A nanobody against a cyclic nucleotide-binding domain protein

The starting design is a 116-residue nanobody, numbered sequentially along its chain, and its target is a cyclic nucleotide-binding domain protein from Alteromonadales. All structures and binding effects here are computed, not measured in a laboratory.

Target sequence: MTVLSAFTPQSATELAIKPLWQYLLSLGAKPAALTPLLTQARILEPQPNELLLSQGEQQTSAYYVVDGIVRACHYAQEGTERCKEFYFEGELCFLYISWLKQEVAPYQLEAVTRCKLVQMPLSILDDAGMQGVQLALLKQQLLYKEQKEAFLLLNTPEQRYLYLLEHFPLWVARLTHAQLANYIGITAISLSRIRKRLQDSR

Starting nanobody: QVQLVESGGGLVRTGGSLRLSCAASGSIFSNNPVKWYRQAPGLQREWIATIYPSGSTDYASSVEGRFTGSRENEETVYLYLNNLEPEDTAVYYCEVYIKWEFQSYWGQGTQVTVSS

Computed backbone of the complex, before any changes:
């Protein structure tokens, strides 16, 4: 072993997992703890609406989004959906509650667009060399949820939509109006009325 | 604190080309998309391109085919502006959104002026 911390891809598979590898290093992974990715990671290219994790199943994998959009949804009786979250490029997608409590998935994970994903066994996070990664992921998740909660509590529906238009035009372009409404915590009807008001005001 | 610095703007004749760069401290670009915007005087800021951590890119229809984004490394991205027209005159900004901060960071901008 000539280089302990450097990742030099030797195959097409190693090149494909490089984004996940570099992501985990940036979160504090010990390089030796990443070695299992070389044999255990898989490249997936799901089509829109393809399932990555079914509601009620045991979660065994996480998915790094190289390209595309993934969502977490709860499907109630008769197919009524409630989307919990959207995951974009550069995110490691998995359900924290299932990971932390060791319980079956309360939501399903599915592709919104055609995606390119790197699938990894979730158990890789349990290695001693991944403690820095676990801490970083938990801190990031907590900060995100706290700030999104404040965003939802402190802003009117119109202010929330204007914020998306200003700061996240690609999300506005890539998600349906129903998905955007869900993300900012309003009904699709409420969003439609907001959009009409903004158009009528020129 | 995250800081972004754009450079590479300047004066160029119609049909000319420029290369803009966006530099950040640290490896912020390895995990976060970098977006390019422009703002002409008296107009709203306009999104024009996104460069994803993967190296994939998206473009606004107004610039597709003329502008090309690329990732140099984890600290630097480029935007190549080709076949410039006077309507491309604007201040060009890069932006990074950090989801876990629920916060966008912007550079100070670089001026591009296209003369007839």
């Amino acid at each position: 072993m000539t280089v302990l911390s450097a990742f030099t891809p030797q195959s097409a598979t190693e090149l494909a997992i490089k984004p996940l590898w570099q992501y985990l290093l940036s979160l504090g992974a010990k390089p030796a703890a990443l070695t299992p990715l070389l044999t255990q990671a898989r490249i997936l290219e799901p089509q829109p609406n393809e399932l990555l994790l079914s509601q009620g199943e045991q979660q065994t994998s996480a998915y790094y989004v190289v390209d595309g959009i993934v969502r977490a949804c709860h499907y109630a009786q008769e197919g009524t959906e409630r989307c919990k979250e959207f995951y974009f490029e550069g995110e490691l997608c998995f359900l924290y509650i299932s990971w932390l409590k060791q319980e079956v998935a309360p939501y399903q994970l599915e592709a919104v667009t055609r995606c390119k994903l790197v699938q990894m066994p979730l158990s890789i996070l349990d290695d001693a060399g991944m403690q820095g990664v676990q801490l970083a992921l938990l801190k990031q998740q907590l900060l995100y949820k706290e700030q999104k909660e404040a965003f939802l509590l402190l802003n009117t529906p119109e202010q929330r939509y204007l914020y998306l238009l200003e700061h996240f035009p690609l999300w506005v372009a890539r998600l349906t109006h129903a998905q955007l409404a869900n993300y900012i915590g309003i009904t699709a009807i409420s969003l439609s009325r907001i959009r009409k008001r903004l158009q009528d005001s020129r | 604190q995250v800081q972004l610095v754009e450079s590479g703007g300047g004066l160029v004749r119609t049909g000319g080309s420029l290369r803009l760069s966006c530099a950040a401290s640290g490896s912020i670009f390895s995990n976060n998309p970098v977006k390019w915007y422009r703002q002409a005087p008296g107009l709203q800021r306009e999104w024009i391109a996104t460069i994803y951590p993967s190296g994939s890119t998206d473009y606004a229809s107004s610039v597709e085919g003329r502008f090309t984004g690329s990732r140099e490394n984890e600290e630097t991205v480029y935007l190549y502006l080709n076949n410039l027209e006077p309507e491309d005159t604007a201040v060009y900004y890069c932006e990074v959104y950090i989801k876990w901060e629920f916060q966008s960071y912007w550079g100070q901008g670089t001026q591009v002026t296209v003369s007839s």

The nanobody sits on a largely helical surface. In CDR3, Tyr97 rests on target Phe168 and Trp171, Lys99 reaches the target's acidic strand residues, and Trp100 and Phe102 lie against its helices. Framework Tyr37 and Trp47 cover target Pro169 and Leu170, while CDR1 and CDR2 meet the target around Tyr23 and Glu89.

Each variant is made from, and compared with, the current lead, initially the starting design. Substituted residues always belong to the nanobody, and their contact partners to the target.

Problem. In CDR1, p.Asn32Tyr replaces a residue with no steady target contact. Is this variant predicted to improve on the current lead?

Solution. Yes, it is an improvement and becomes the current lead. Tyr32 just grazes target Glu89. The longer side chain may help cover the edge of the interface, but so light a contact explains little.

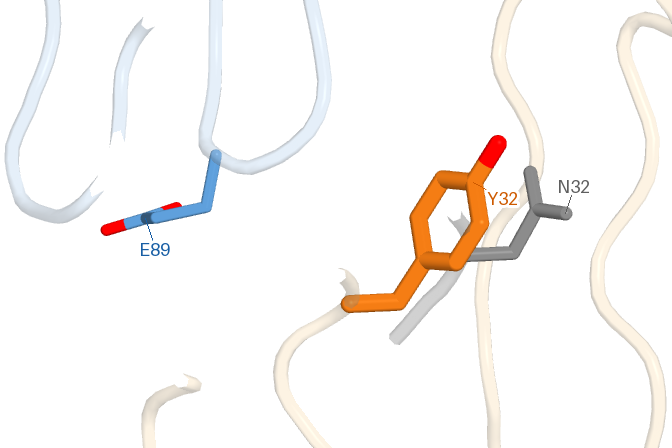
The p.Asn32Tyr substitution beside Glu89, with the old side chain gray, the new one orange and target residues blue. In every panel, a dashed line is a polar contact in that particular model; the discussion ignores those that don't recur across predictions.

Problem. In CDR3, Trp100 lies against target Gln140 and Leu143, and Glu101 brushes Gln147. What are p.Trp100Ser and p.Glu101Asp together likely to do to binding?

Solution. They are predicted to diminish it, and the variant cannot be placed reliably on the target. Serine lacks the broad ring that covers Leu143, a plausible cost, though either substitution could be responsible.

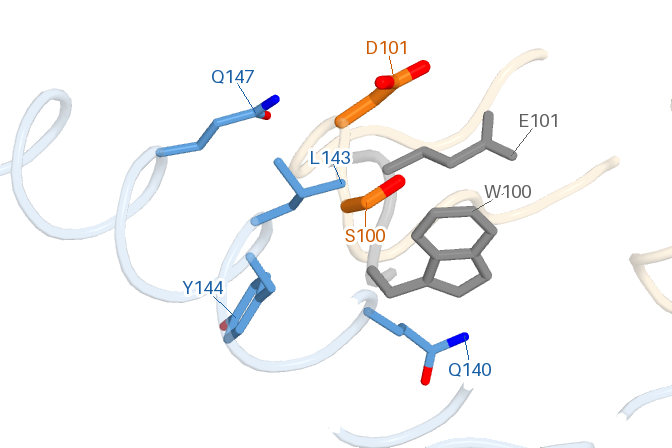
The p.Trp100Ser and p.Glu101Asp substitutions with target Gln140, Leu143, Tyr144 and Gln147.

Problem. In the current lead, CDR1 Asn31 lightly touches target Pro19, Gln22, Tyr23, Tyr64, Glu89 and Gly90. In the model, does p.Asn31Asp tighten or loosen the complex?

Solution. It loosens the modelled complex, leaving the binding geometry uncertain. Aspartate keeps the shape but adds a negative charge, which probably sits poorly near aromatic rings and the acidic Glu89.

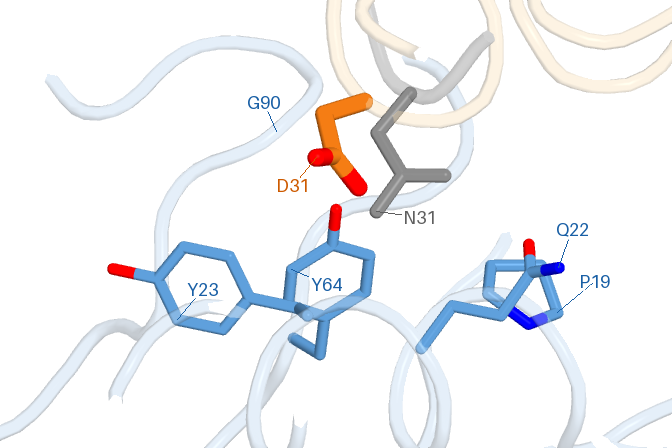
The p.Asn31Asp variant overlaid on the lead's pose, with target Pro19, Gln22, Tyr23, Tyr64 and Gly90.

Problem. CDR3 Glu101 only skims target Gln147. With p.Glu101Asp alone, would the nanobody lose grip?

Solution. Yes, its predicted grip loosens, and no dependable pose emerges. This substitution is therefore costly even with Trp100 intact. The faint contact does not explain why; a carboxylate held closer to the backbone may disturb the loop.

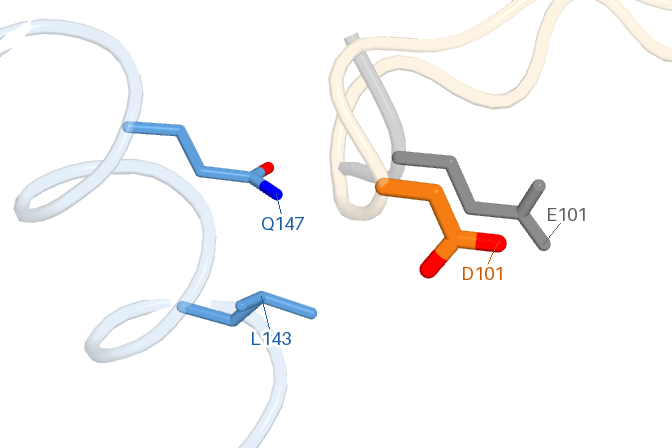
The p.Glu101Asp substitution near target Leu143 and Gln147.

Problem. CDR3 Lys99 forms salt bridges with target Glu85 and Glu91, hydrogen-bonds to the Phe86 backbone, and presses against Glu91, Tyr144 and Trp171. Is p.Lys99Arg predicted to improve on the current lead?

Solution. No, they are roughly equal, so lysine stays. Arginine retains the salt bridges and backbone bond, packs against Phe88, Tyr144 and Trp171, and hydrogen-bonds to Tyr144. It seems to do much the same job, with no net benefit from the new contacts.

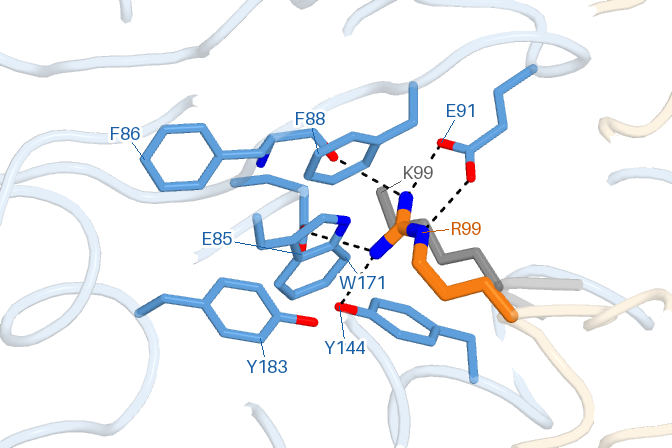
The p.Lys99Arg substitution among target Glu85, Phe86, Phe88, Glu91, Tyr144 and Trp171.

Problem. CDR1 Ser30 has no lasting target contact, while CDR3 Trp100 covers Gln140 and Leu143. What are p.Ser30Asn and p.Trp100Thr likely to do to binding?

Solution. They are predicted to diminish it greatly, with no trustworthy placement. Losing the tryptophan's packing surface is the likelier cause, although position 100 is not changed alone.

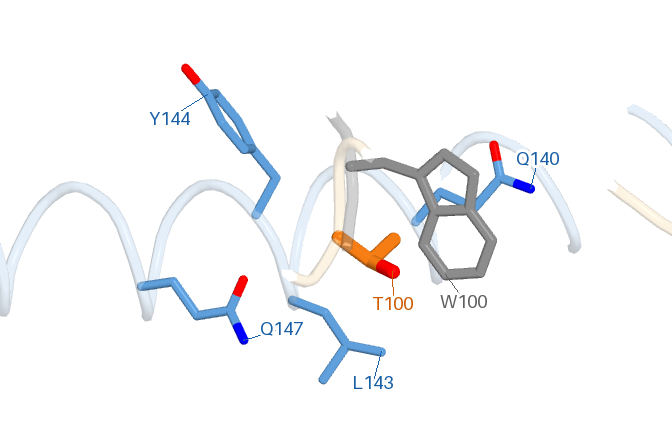
The p.Trp100Thr substitution with target Gln140, Leu143, Tyr144 and Gln147.

Problem. CDR1 Tyr32 grazes target Glu89, and Glu95, at the base of CDR3, grazes His167. Do p.Tyr32Asn and p.Glu95Lys tighten or loosen the modelled complex?

Solution. They loosen it, and the pose becomes doubtful. Restoring Asn32 undoes the earlier gain, which could account for the decline, so the effect of reversing the charge at position 95 is unclear.

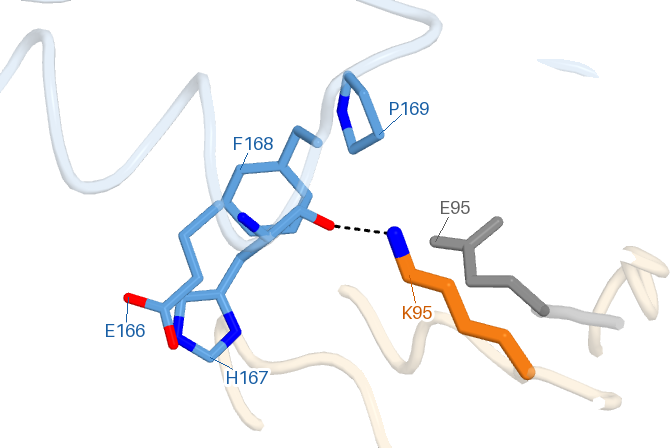
The p.Glu95Lys substitution near target Glu166, His167, Phe168 and Pro169.

Problem. CDR3 Lys99 pairs with target Glu85 and Glu91 and also meets Phe86, Tyr144 and Trp171. Would the p.Lys99Asn variant lose grip?

Solution. No, its predicted grip stays about the same, and lysine is kept. The salt bridges disappear, but Asn99 hydrogen-bonds to Glu91 and still packs against Glu91, Tyr144 and Trp171. Nanobody Asn31 also gains a backbone-to-backbone hydrogen bond with target Gly90. Positive charge appears dispensable here, perhaps because charged groups pay heavily for shedding water.

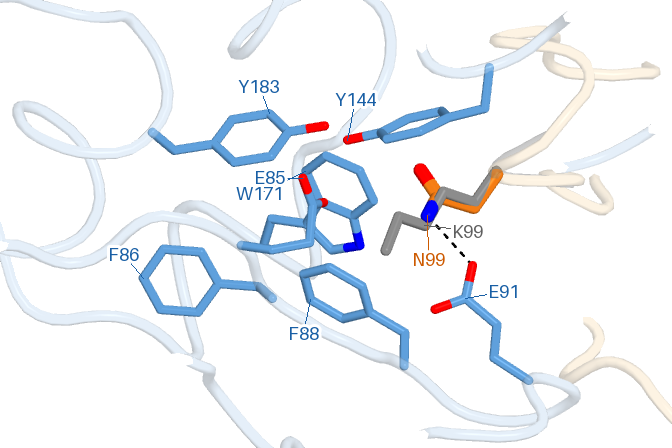
The p.Lys99Asn substitution among target Glu85, Phe86, Glu91, Tyr144 and Trp171.

Problem. CDR1 Ser27 makes glancing contact with target Ser26. Is p.Ser27Thr predicted to improve on the current lead?

Solution. No, it is roughly equal and is not adopted. Thr27 has no persistent target contact, suggesting that this peripheral position contributes little.

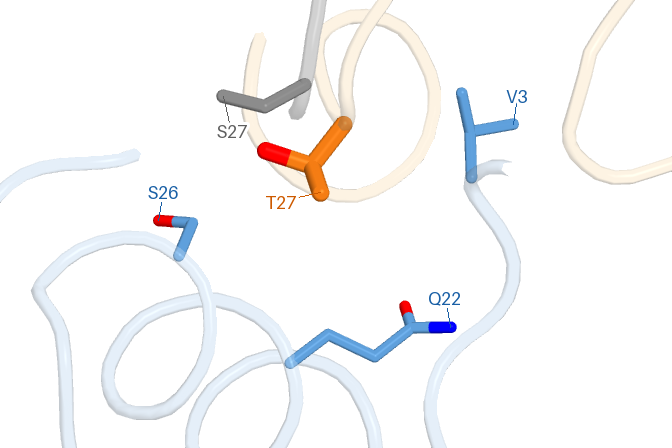
The p.Ser27Thr substitution with target Val3, Gln22 and Ser26.

Problem. In the current lead, CDR3 Tyr97 rests on target Phe168. What is p.Tyr97Phe likely to do to binding?

Solution. Likely almost nothing, so tyrosine stays. Phe97 lies against both Phe168 and Trp171, yet neither the added contact nor the missing hydroxyl makes an appreciable predicted difference.

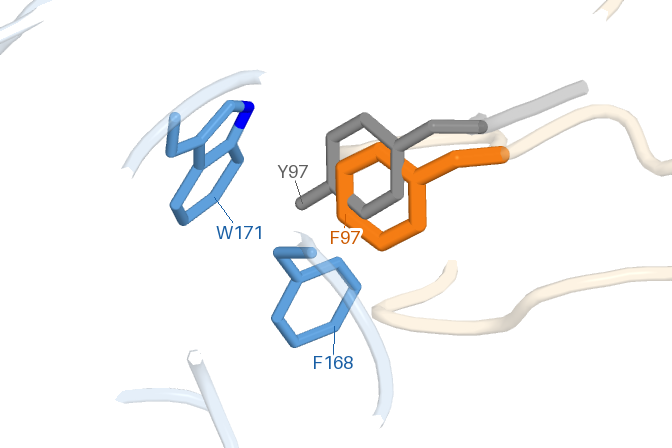
The p.Tyr97Phe substitution beside target Phe168 and Trp171.

Problem. In CDR3, Glu95 brushes target His167 and Tyr97 rests on Phe168. Do p.Glu95Gln and p.Tyr97Leu tighten or loosen the modelled complex?

Solution. They tighten it greatly, and both enter the current lead. Gln95 skims His167 and Pro169, while Leu97 nestles against Phe168 and Trp171. Nanobody Gln103 and Ser104 now pack against His167, with Ser104 also hydrogen-bonding to it through its backbone, though nanobody Glu74 loses its bond to target Gln22. A smaller residue at 97 may let CDR3 settle closer, and removing a charge near Glu166 may help, but this variant cannot separate the two.

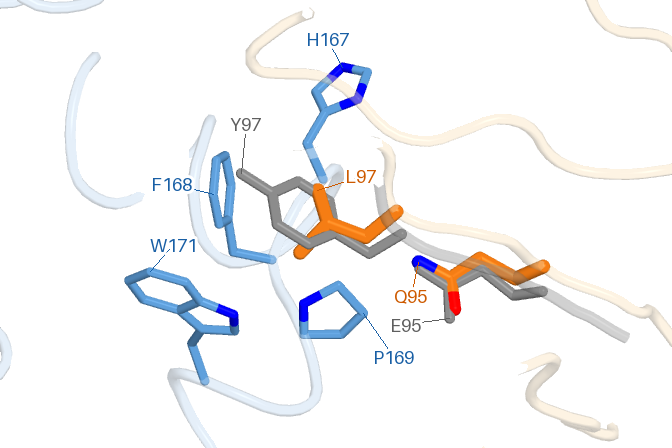
The p.Glu95Gln and p.Tyr97Leu substitutions with target His167, Phe168, Pro169 and Trp171.

Problem. CDR2 Pro53 barely reaches target Tyr64. CDR3 Phe102 sits among Tyr144, Gln147, Lys148, Phe151, Tyr163 and Phe168, its backbone hydrogen-bonded to Tyr163. With p.Pro53Arg and p.Phe102His, would the nanobody lose grip?

Solution. Yes, its predicted grip loosens sharply, and its placement is unreliable. Polar histidine probably suits this aromatic pocket poorly, but replacing a rigid proline with a long, charged residue could also contribute.

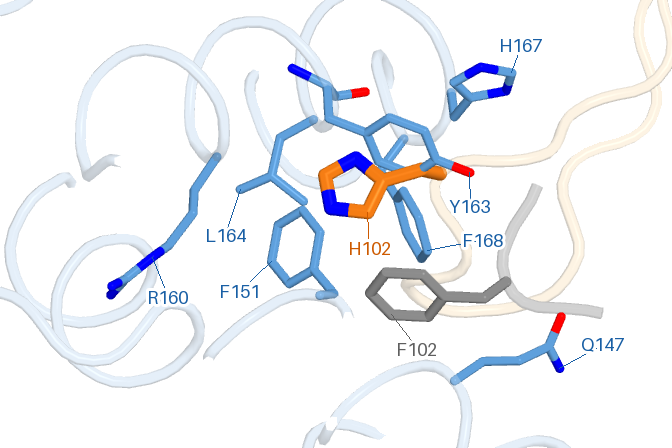
The variant carrying p.Phe102His overlaid on the lead's pose, with target Gln147, Phe151, Tyr163 and Phe168.

Problem. In CDR3, Phe102 fills that pocket, while Ser104 packs against and hydrogen-bonds to target His167. Are p.Phe102Asn and p.Ser104Glu predicted to improve on the current lead?

Solution. No, they are a large step backward, with no convincing pose. Asparagine would leave the pocket underfilled, and glutamate could crowd His167 or repel Glu166. The blame cannot be divided.

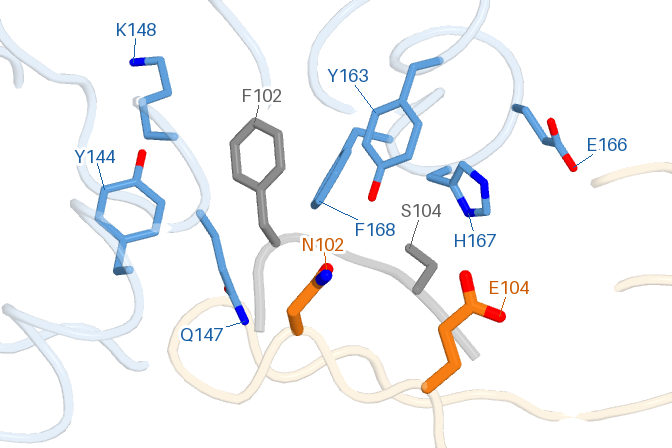
The p.Phe102Asn and p.Ser104Glu substitutions with target Tyr144, Tyr163, Glu166, His167 and Phe168.

Problem. In the current lead, CDR1 Asn31 hydrogen-bonds to target Ser26. What is p.Asn31Ile likely to do to binding?

Solution. It is predicted to enhance binding, and this variant becomes the current lead. Ile31 trades the hydrogen bond for packing against Tyr23 and Ser26. Together with the aspartate result, this suggests that the helix face prefers a nonpolar partner.

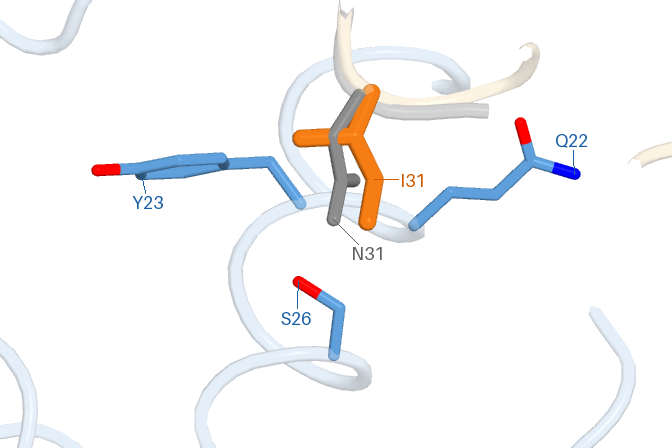
The p.Asn31Ile substitution against target Gln22, Tyr23 and Ser26.

Problem. CDR3 Gln103 leans on target His167. Does p.Gln103Leu tighten or loosen the modelled complex?

Solution. It loosens it. Leu103 still leans on His167, so the contacts give no clear reason. A polar amide may simply suit this spot better than a branched hydrocarbon.

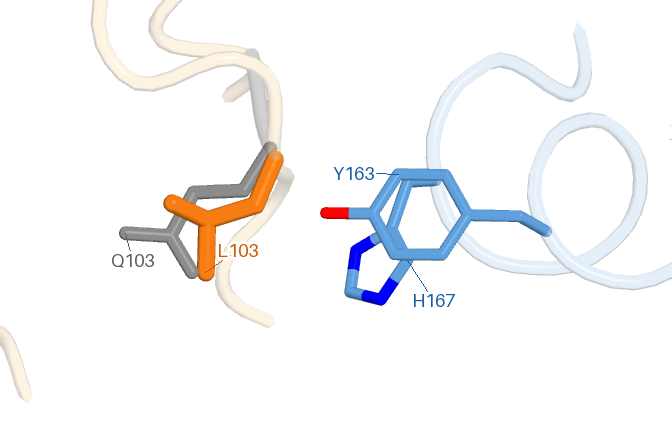
The p.Gln103Leu substitution near target Tyr163 and His167.

Problem. CDR3 Leu97 fits against target Phe168 and Trp171. Would the p.Leu97Phe variant lose grip?

Solution. Yes, its predicted grip loosens greatly. The nanobody shifts, and Phe97 keeps only Phe168. Nanobody Ile31 leaves target Ser26, Arg45 loses a salt bridge to Glu166, and Ser104 loses its backbone bond to His167. Since phenylalanine and tyrosine perform alike earlier, either ring seems too bulky for the closer fit. Leucine probably supplies much of the gain seen alongside p.Glu95Gln.

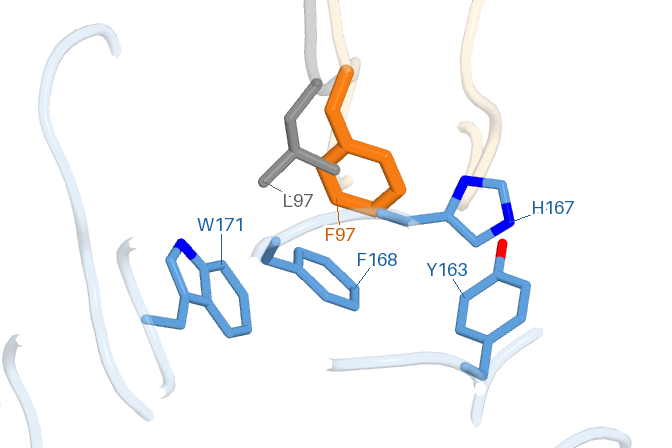
The p.Leu97Phe substitution with target Tyr163, His167, Phe168 and Trp171.

Problem. CDR1 Pro33 sits against Glu89 in a target loop. Is p.Pro33Val predicted to improve on the current lead?

Solution. No, it is far worse, and the model cannot place it with confidence. Valine is similar in size but lacks proline's backbone constraint, which may hold CDR1 in shape.

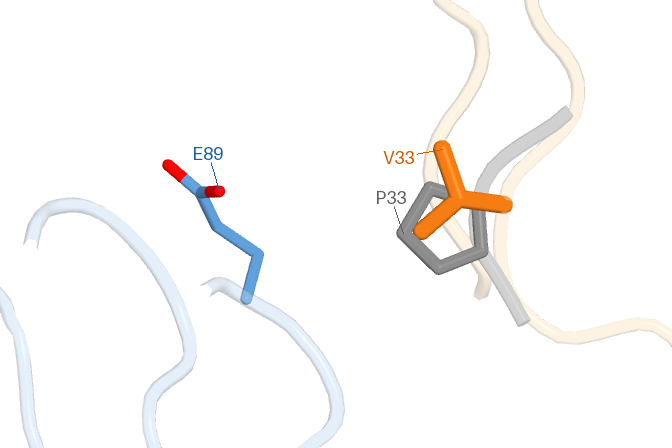
The p.Pro33Val variant overlaid on the lead's pose, beside target Glu89.

Problem. CDR1 Ser30 just touches target Gln22. What is p.Ser30Thr likely to do to binding?

Solution. Likely very little, so serine stays. Thr30 packs against Gln22, while nanobody Trp106 loses its packing on target Pro169. These changes may offset each other.

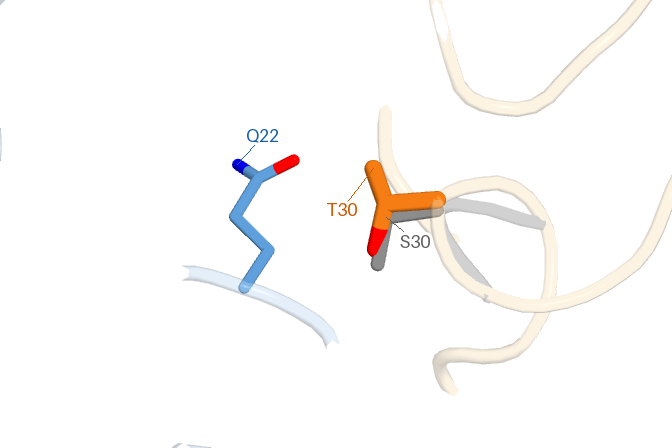
The p.Ser30Thr substitution beside target Gln22.

The best design overall carries p.Asn31Ile, p.Asn32Tyr, p.Glu95Gln and p.Tyr97Leu. It is predicted to bind far better than the starting design, and its interface is modelled with confidence.

Final nanobody: QVQLVESGGGLVRTGGSLRLSCAASGSIFSIYPVKWYRQAPGLQREWIATIYPSGSTDYASSVEGRFTGSRENEETVYLYLNNLEPEDTAVYYCQVLIKWEFQSYWGQGTQVTVSS

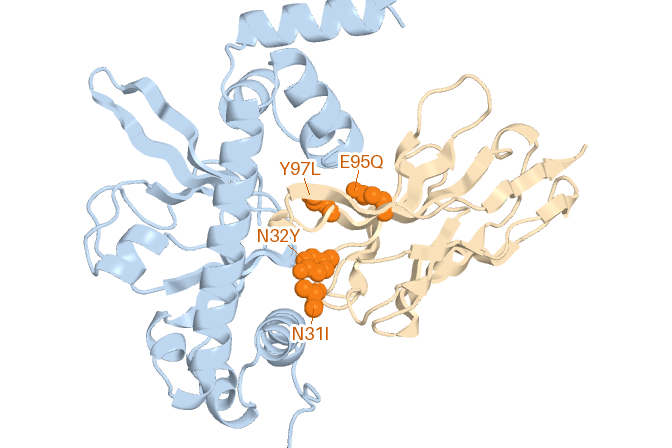
The whole final complex, with the target pale blue, the nanobody pale orange and side chains that differ from the start as orange spheres.

Against this target, the predictions favor well-fitted nonpolar packing. In CDR3, that means leucine at 97 against target Phe168 and Trp171, phenylalanine at 102 in the pocket around Tyr144, Phe151 and Tyr163, and tryptophan at 100 over Leu143, although 100 and 102 are tested only in paired substitutions. Position 99 accepts lysine, arginine or asparagine beside target Glu91. Gln95, Gln103 and Ser104 provide neutral polar neighbours for target His167. Framework Tyr37, Trp47, Trp106 and Arg45, untested here, meet target Pro169, Leu170 and Glu166.

In CDR1, the predictions favor isoleucine at 31 against target Tyr23, with tyrosine at 32 and proline at 33 near Glu89; serine and threonine are interchangeable at 27 and 30. They argue against an aromatic ring at 97, aspartate at 31 or 101, leucine at 103, valine at 33 and, more tentatively, smaller polar residues at 100 or 102.